A methionine lay at the centre of the binding site on this DUF86 domain-containing protein from Pseudomonadota, on a helix leading into an aromatic loop. A 71-residue minibinder was mutated against this site, each round starting from the best design so far. No assay was performed, and all structures and effects on binding were computed predictions.

Target sequence: MTSLDELRLSDFLQHILDAIERCQRYTSGMDEARFCDDEKTQDAQDAVIRTFEIIGEASNNITKRFPDFAGEHPEIPWRMAIGMRNMLAHGYFTLNLSAIWTTIHRDLPSLHRNLRVLADLIDNQA

Starting binder sequence: PLPPGSALAELLEEQFDQLADRIERLARAIREGDEEEAEEALEIIEDILEDMNENTREDFLEFLERRAARQ

Modelled complex:
């Protein structure tokens, strides 16, 4: 992997990390009922959906440009993240806001921890 | 592979289910001669599938097989 490739990979990983952190900030101080209330929290819901799209797009770029790296790290749910971006980007279907809430608070913290380790390793090699 | 019980996996499968429903609506519209409904359903299906990553397409096809077996 070249130094330019390491910078590109590090950028994609940072995009995912930042998106997760934004997602946690957008829902800070809420509970699930408040997040799911369309009349009061649509701005936060839209912002969260945008972060899921960022996560999926960056995951797609990593798997396409750095397939060996993605293959070496099956602990990262690359396929699920990409699938969500594919389904969310068009806006045709209804969203299960409760499932989004659960994903933010159950799945994303683990994803963030795993990706932070990988990003630190790459940055230390550069 | 999707971990069992993952909220992200459940969310993705609910979206896949809605795409499958739209495909069934297309088939019904064609059978009934409802050209406007068929065109609308096809446009949505093509838009999603055209942009779909190959791995996601494979996952959707596997989902369709499981869904058909339940029916």

## Round 1

Against the target, the p.Leu12Tyr/p.Ile48Leu/p.Met52Glu variant was predicted to perform far worse than the starting design and was discarded. Binder Leu12 had rested against target Met80, Gly83 and Met84, and binder Ile48 against target Met87, His90, Tyr92 and Phe93. Binder Met52 had only grazed the site. The variant could not be placed reliably, and no single mutation could be blamed.

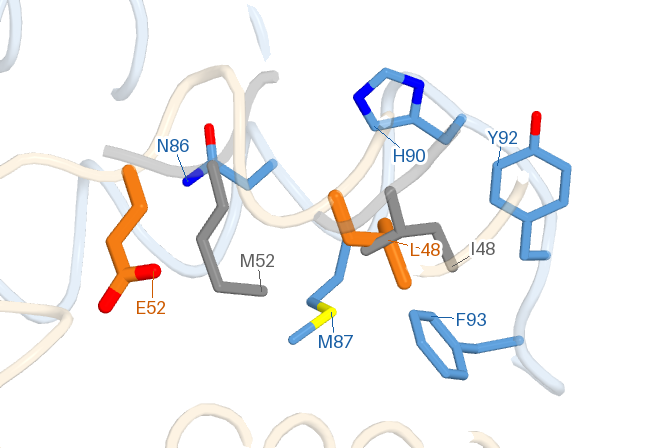
Mutations p.Ile48Leu/p.Met52Glu near target Asn86, Met87 and Phe93, with old side chains gray, new ones orange and target residues blue. Dashes in these pictures mark polar contacts in a single prediction; the text follows the consensus of the predictions, so the two can differ.

## Round 2

With p.Glu14Lys, the modelled hold on the target loosened sharply, and glutamate was retained. Glu14, on the binder's first helix, had hydrogen-bonded to target Asn96. Lysine reverses the charge and cannot accept a hydrogen bond through its side chain, which may explain why no dependable binding mode emerged.

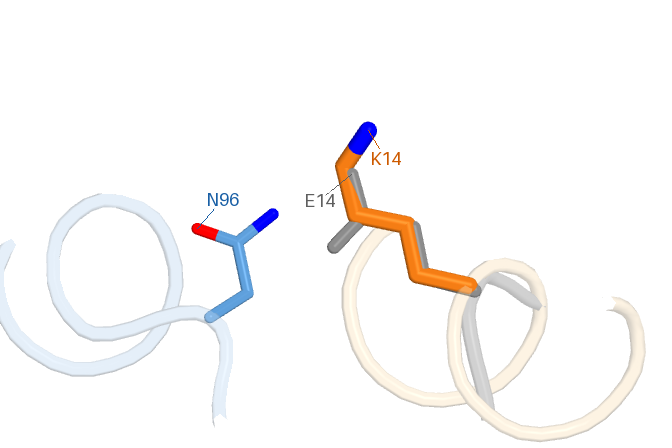
Mutation p.Glu14Lys beside target Asn96.

## Round 3

Judged against the starting design, p.Asp47Tyr conferred diminished predicted binding and was dropped. Asp47, on the binder's second helix, had hydrogen-bonded to target His90 and Tyr92. The new tyrosine still touched Tyr92 but made neither bond, suggesting that ring contact was a poor substitute for the carboxylate. Among other shifts, binder Leu11 and Leu12 lost contact with target Met84.

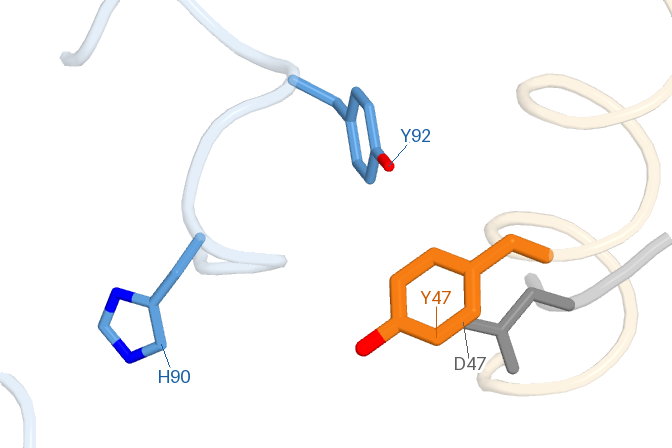
Mutation p.Asp47Tyr beside target His90 and Tyr92.

## Round 4

The p.Leu2Met/p.Leu8Val/p.Phe16Met variant was predicted to associate less readily than the starting design and was set aside. Binder Met2 still reached target Met80, but Val8 lacked the backbone hydrogen bond to target Asp107, and Met16 only brushed target Met87, where phenylalanine had made steady contact. Binder Leu11 and Leu12 again left target Met84. The smaller side chains may have reseated the first helix.

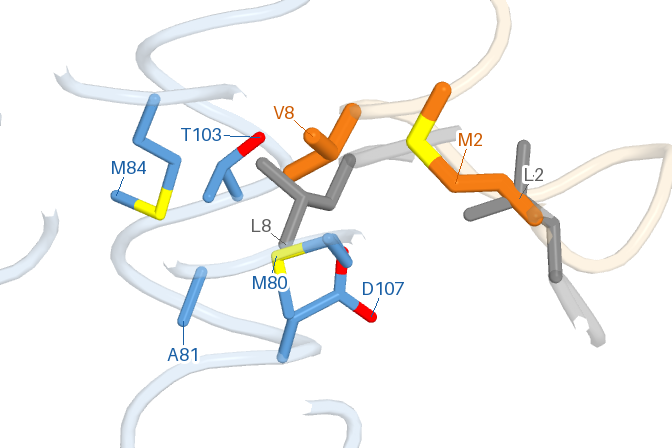
Mutations p.Leu2Met/p.Leu8Val near target Met80, Met84, Thr103 and Asp107.

## Round 5

Introduced into the starting design, p.Leu19Arg/p.Ile48Tyr greatly loosened computed binding and was rejected. Binder Leu19 and Ile48 had both covered target Met87 and Phe93. A charge and a bulky ring may have suited this nonpolar patch poorly, although the complex was too uncertain to show how.

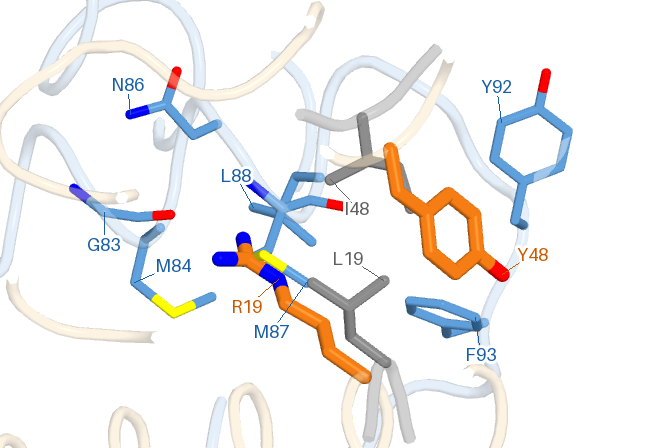
Mutations p.Leu19Arg/p.Ile48Tyr, overlaid on the earlier design's pose, near target Met87, Tyr92 and Phe93.

## Round 6

The next pair, p.Gln18His/p.Ile44Tyr, badly hurt predicted binding and was not kept. Binder Gln18 had touched target Phe93 and hydrogen-bonded to the backbone and side chain of target Thr94, while binder Ile44 lay against target Tyr92. Rigid rings might not reproduce that fit, but the variant had no trustworthy placement in which to check.

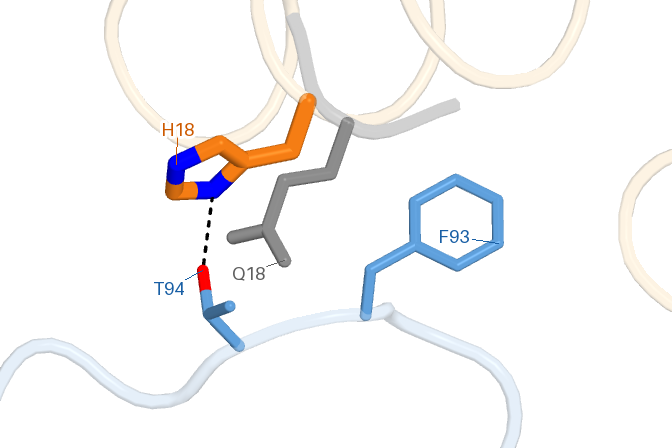
Mutation p.Gln18His beside target Phe93 and Thr94.

## Round 7

Against the target, the p.Thr56Ala/p.Glu58Ile variant performed far worse in prediction than the starting design and was discarded. On the binder's third helix, Thr56 had hydrogen-bonded to target Asn86, and Glu58 had formed a salt bridge with target Arg79. Neither new side chain can make such bonds, a plausible reason why the binder found no well-defined position.

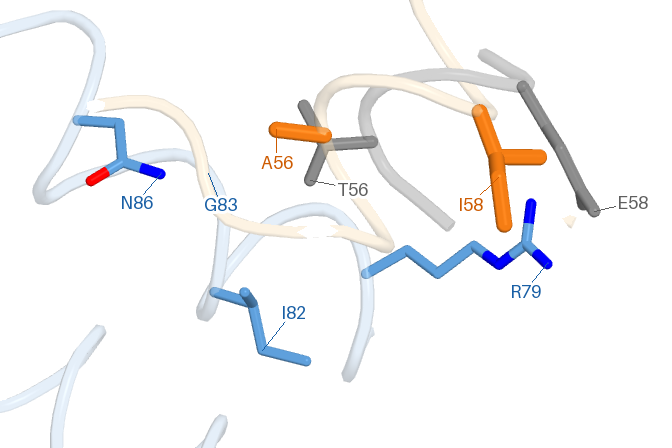
Mutations p.Thr56Ala/p.Glu58Ile near target Arg79, Gly83 and Asn86.

## Round 8

With p.Met52His, the predicted hold on the target loosened greatly, so methionine stayed. Met52, in a binder loop, had only skimmed target Asn86 and Met87. Such marginal contacts did not explain why the variant lacked a credible complex.

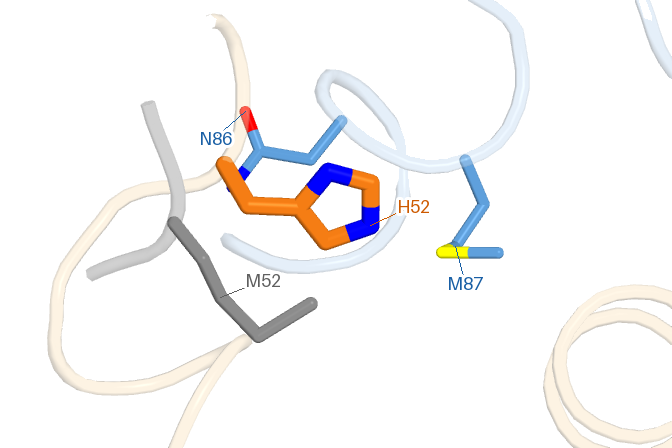
Mutation p.Met52His beside target Asn86 and Met87.

## Round 9

Judged against the starting design, p.Leu2Ile/p.Ile48His conferred much weaker computed binding and was dropped. Binder Leu2 had touched target Met80, and Ile48 had faced the target's aromatic loop. The variant's placement was unresolved. A polar histidine may have been unfavorable there, but position 48 had not been changed alone.

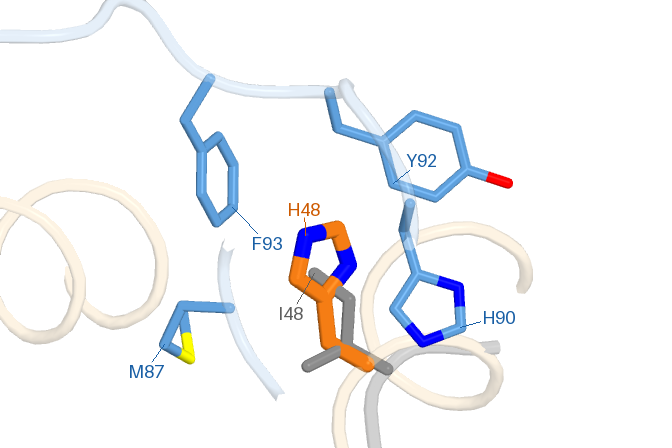
Mutation p.Ile48His, overlaid on the earlier design's pose, near target Met87, His90, Tyr92 and Phe93.

## Round 10

The p.Gln15Leu variant was predicted to associate more readily than the starting design and became the best design so far. Gln15, on the binder's first helix, had touched target Met87 and hydrogen-bonded to the backbone of target Thr94. Leucine gave up that bond but reached target Met84, Met87 and Phe93, so filling this nonpolar patch was probably worth more.

Elsewhere, binder Arg22 gained a hydrogen bond to the backbone of target Tyr92. Binder Gln18 lost its bond to the side chain of target Thr94, and binder Ile48 lost contact with target Met87 and His90.

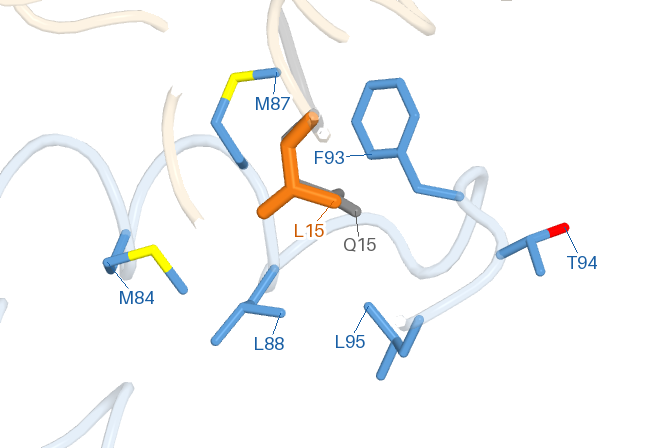
Mutation p.Gln15Leu among target Met84, Met87, Phe93 and Thr94.

## Round 11

Built into the best design so far, p.Ala7Arg/p.Gln18Leu severely loosened predicted binding and was rejected. Binder Ala7 had nestled against target Thr102 and Thr103, where arginine may have been too large. Leucine also could not replace the hydrogen bond from binder Gln18 to the backbone of target Thr94. The complex was poorly defined, and either change could have been responsible.

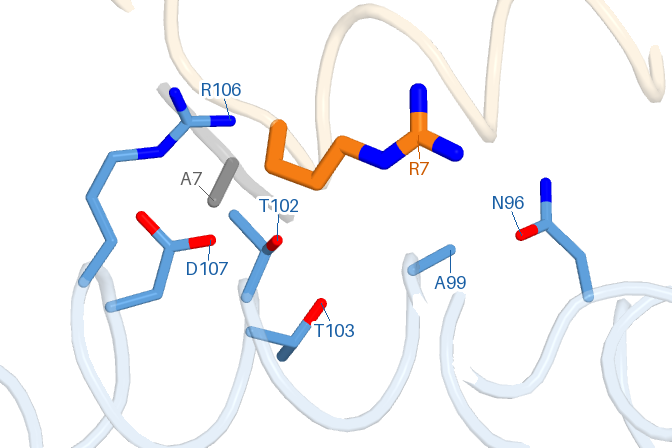
Mutation p.Ala7Arg near target Thr102, Thr103, Arg106 and Asp107.

## Round 12

As for p.Leu19Asn/p.Asp47Arg/p.Glu58Ser, it greatly harmed modelled binding and was not kept. The original binder residues had supplied, respectively, nonpolar contact with target Met87 and Phe93, a hydrogen bond to target Tyr92 and a salt bridge with target Arg79. Changing the chemistry at all three left no reliable arrangement, and their shares of the loss were unknown.

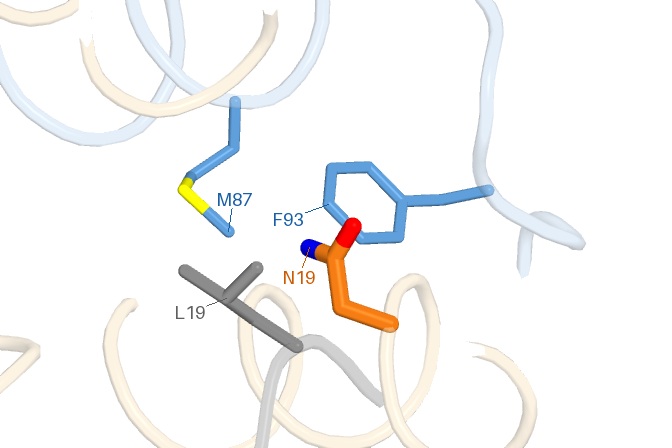
Mutation p.Leu19Asn, overlaid on the earlier design's pose, beside target Met87 and Phe93.

## Round 13

Against the target, the p.Pro3Asn/p.Ile44Met/p.Ile48Val variant was predicted to perform better than the best design so far and replaced it. On the binder's second helix, Met44 kept contact with target Tyr92 and added Phe93, while Val48 kept both and added target His90. Binder Asn3 grazed target Met80, whereas proline had made no steady contact. A flexible methionine and a compact valine may have fitted the aromatic loop better, although no mutation was isolated.

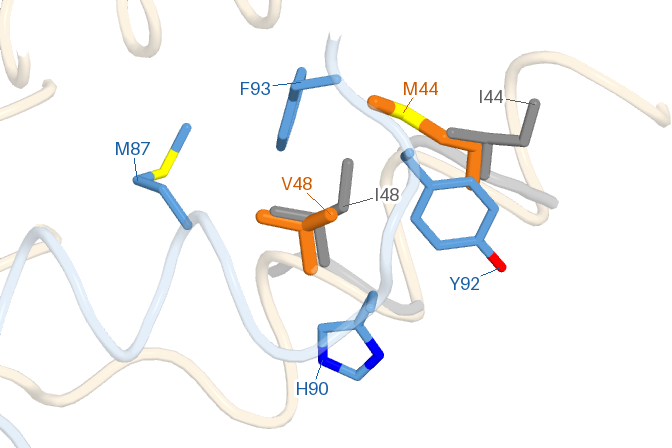
Mutations p.Ile44Met/p.Ile48Val near target His90, Tyr92 and Phe93.

## Round 14

With p.Leu19Phe/p.Arg22Met, the computed hold on the target tightened, and both mutations were carried forward. Binder Phe19 met target Met87 and Phe93, as leucine had, but offered a broader surface. At binder position 22, a hydrogen bond to the backbone of target Tyr92 gave way to packing against Tyr92 and Phe93, while binder Met44 lost its contact with Phe93. Together, the two mutations probably covered the target's rings more fully.

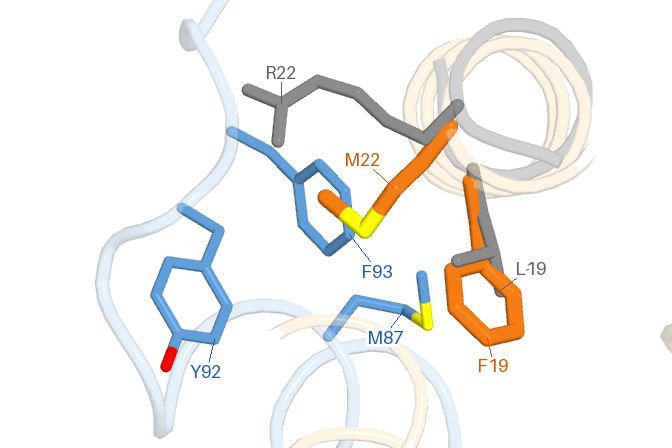
Mutations p.Leu19Phe/p.Arg22Met beside target Met87, Tyr92 and Phe93.

## Round 15

The p.Asn3Gly/p.Leu12His/p.Leu15Gln variant was expected to associate far less readily than the best design so far and was discarded. Binder His12 hydrogen-bonded to the backbone of target Gly83 but lost target Met80 and Met84. Binder Gln15 kept only target Met87, losing Met84, Phe93 and Leu95, while position 3 remained marginal. The new bond apparently could not offset the lost nonpolar contact, consistent with round 10.

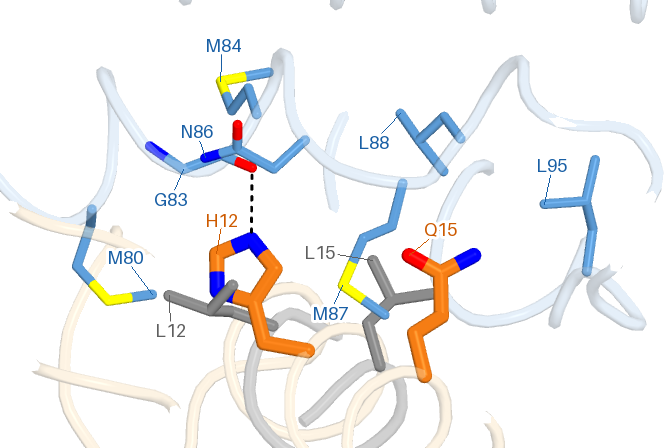
Mutations p.Leu12His/p.Leu15Gln near target Met80, Gly83, Met84 and Met87.

## Round 16

Introduced into the best design so far, p.Ser6Thr/p.Asn55Asp roughly preserved predicted binding and was not adopted. Binder Thr6 stayed at the fringe of the site. Binder Asp55 replaced a side-chain hydrogen bond to target Arg79 with a salt bridge, perhaps adding little because binder Glu58 and Asp59 already paired with that arginine.

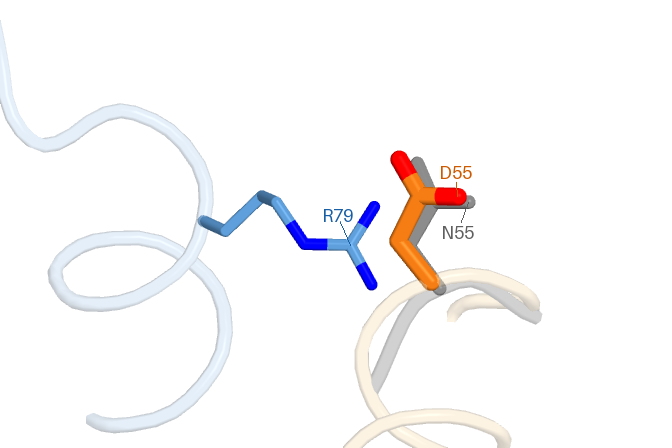
Mutation p.Asn55Asp beside target Arg79.

## The best design and what the target favored

The best design overall came from round 14. It carried p.Pro3Asn/p.Gln15Leu/p.Leu19Phe/p.Arg22Met/p.Ile44Met/p.Ile48Val and was predicted to bind far better than the start, with a confidently modelled interface.

Final binder sequence: PLNPGSALAELLEELFDQFADMIERLARAIREGDEEEAEEALEMIEDVLEDMNENTREDFLEFLERRAARQ

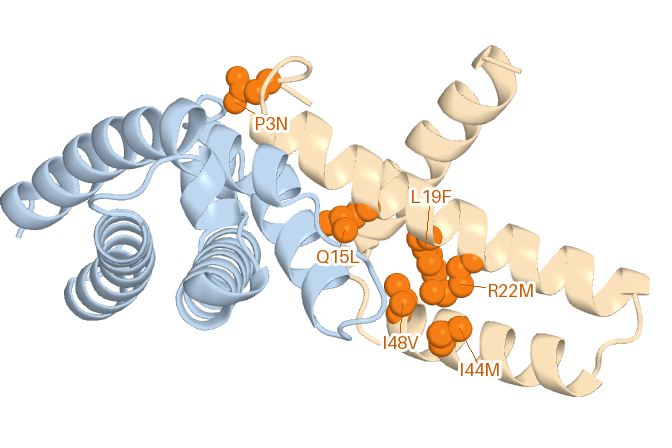
The whole final complex, with the target pale blue, the binder pale orange and side chains that differ from the start as orange spheres.

The predictions favored a nonpolar face on the binder's first helix, with Leu8, Leu11, Leu12, Leu15 and Phe16 covering target Met80, Met84 and Met87. Leu15 was the only gain traced to a single mutation. Around target Tyr92 and Phe93, they favored binder Phe19 with Met22, and Met44 with Val48.

At the rim, the favored design kept a small binder Ala7 against target Thr102 and Thr103, and hydrogen bonds from binder Glu14, Gln18 and Asp47 to target Asn96, Thr94 and Tyr92, respectively. Acidic binder residues faced target Arg79 and Arg85, although a further acid near Arg79 brought no evident gain.

Single mutations argued against lysine at binder position 14, tyrosine at 47 and histidine at 52, and against glutamine rather than leucine at 15. Combined mutations suggested, less directly, avoiding smaller side chains at 8 and 16, and polar or charged ones at 12, 19 and 48.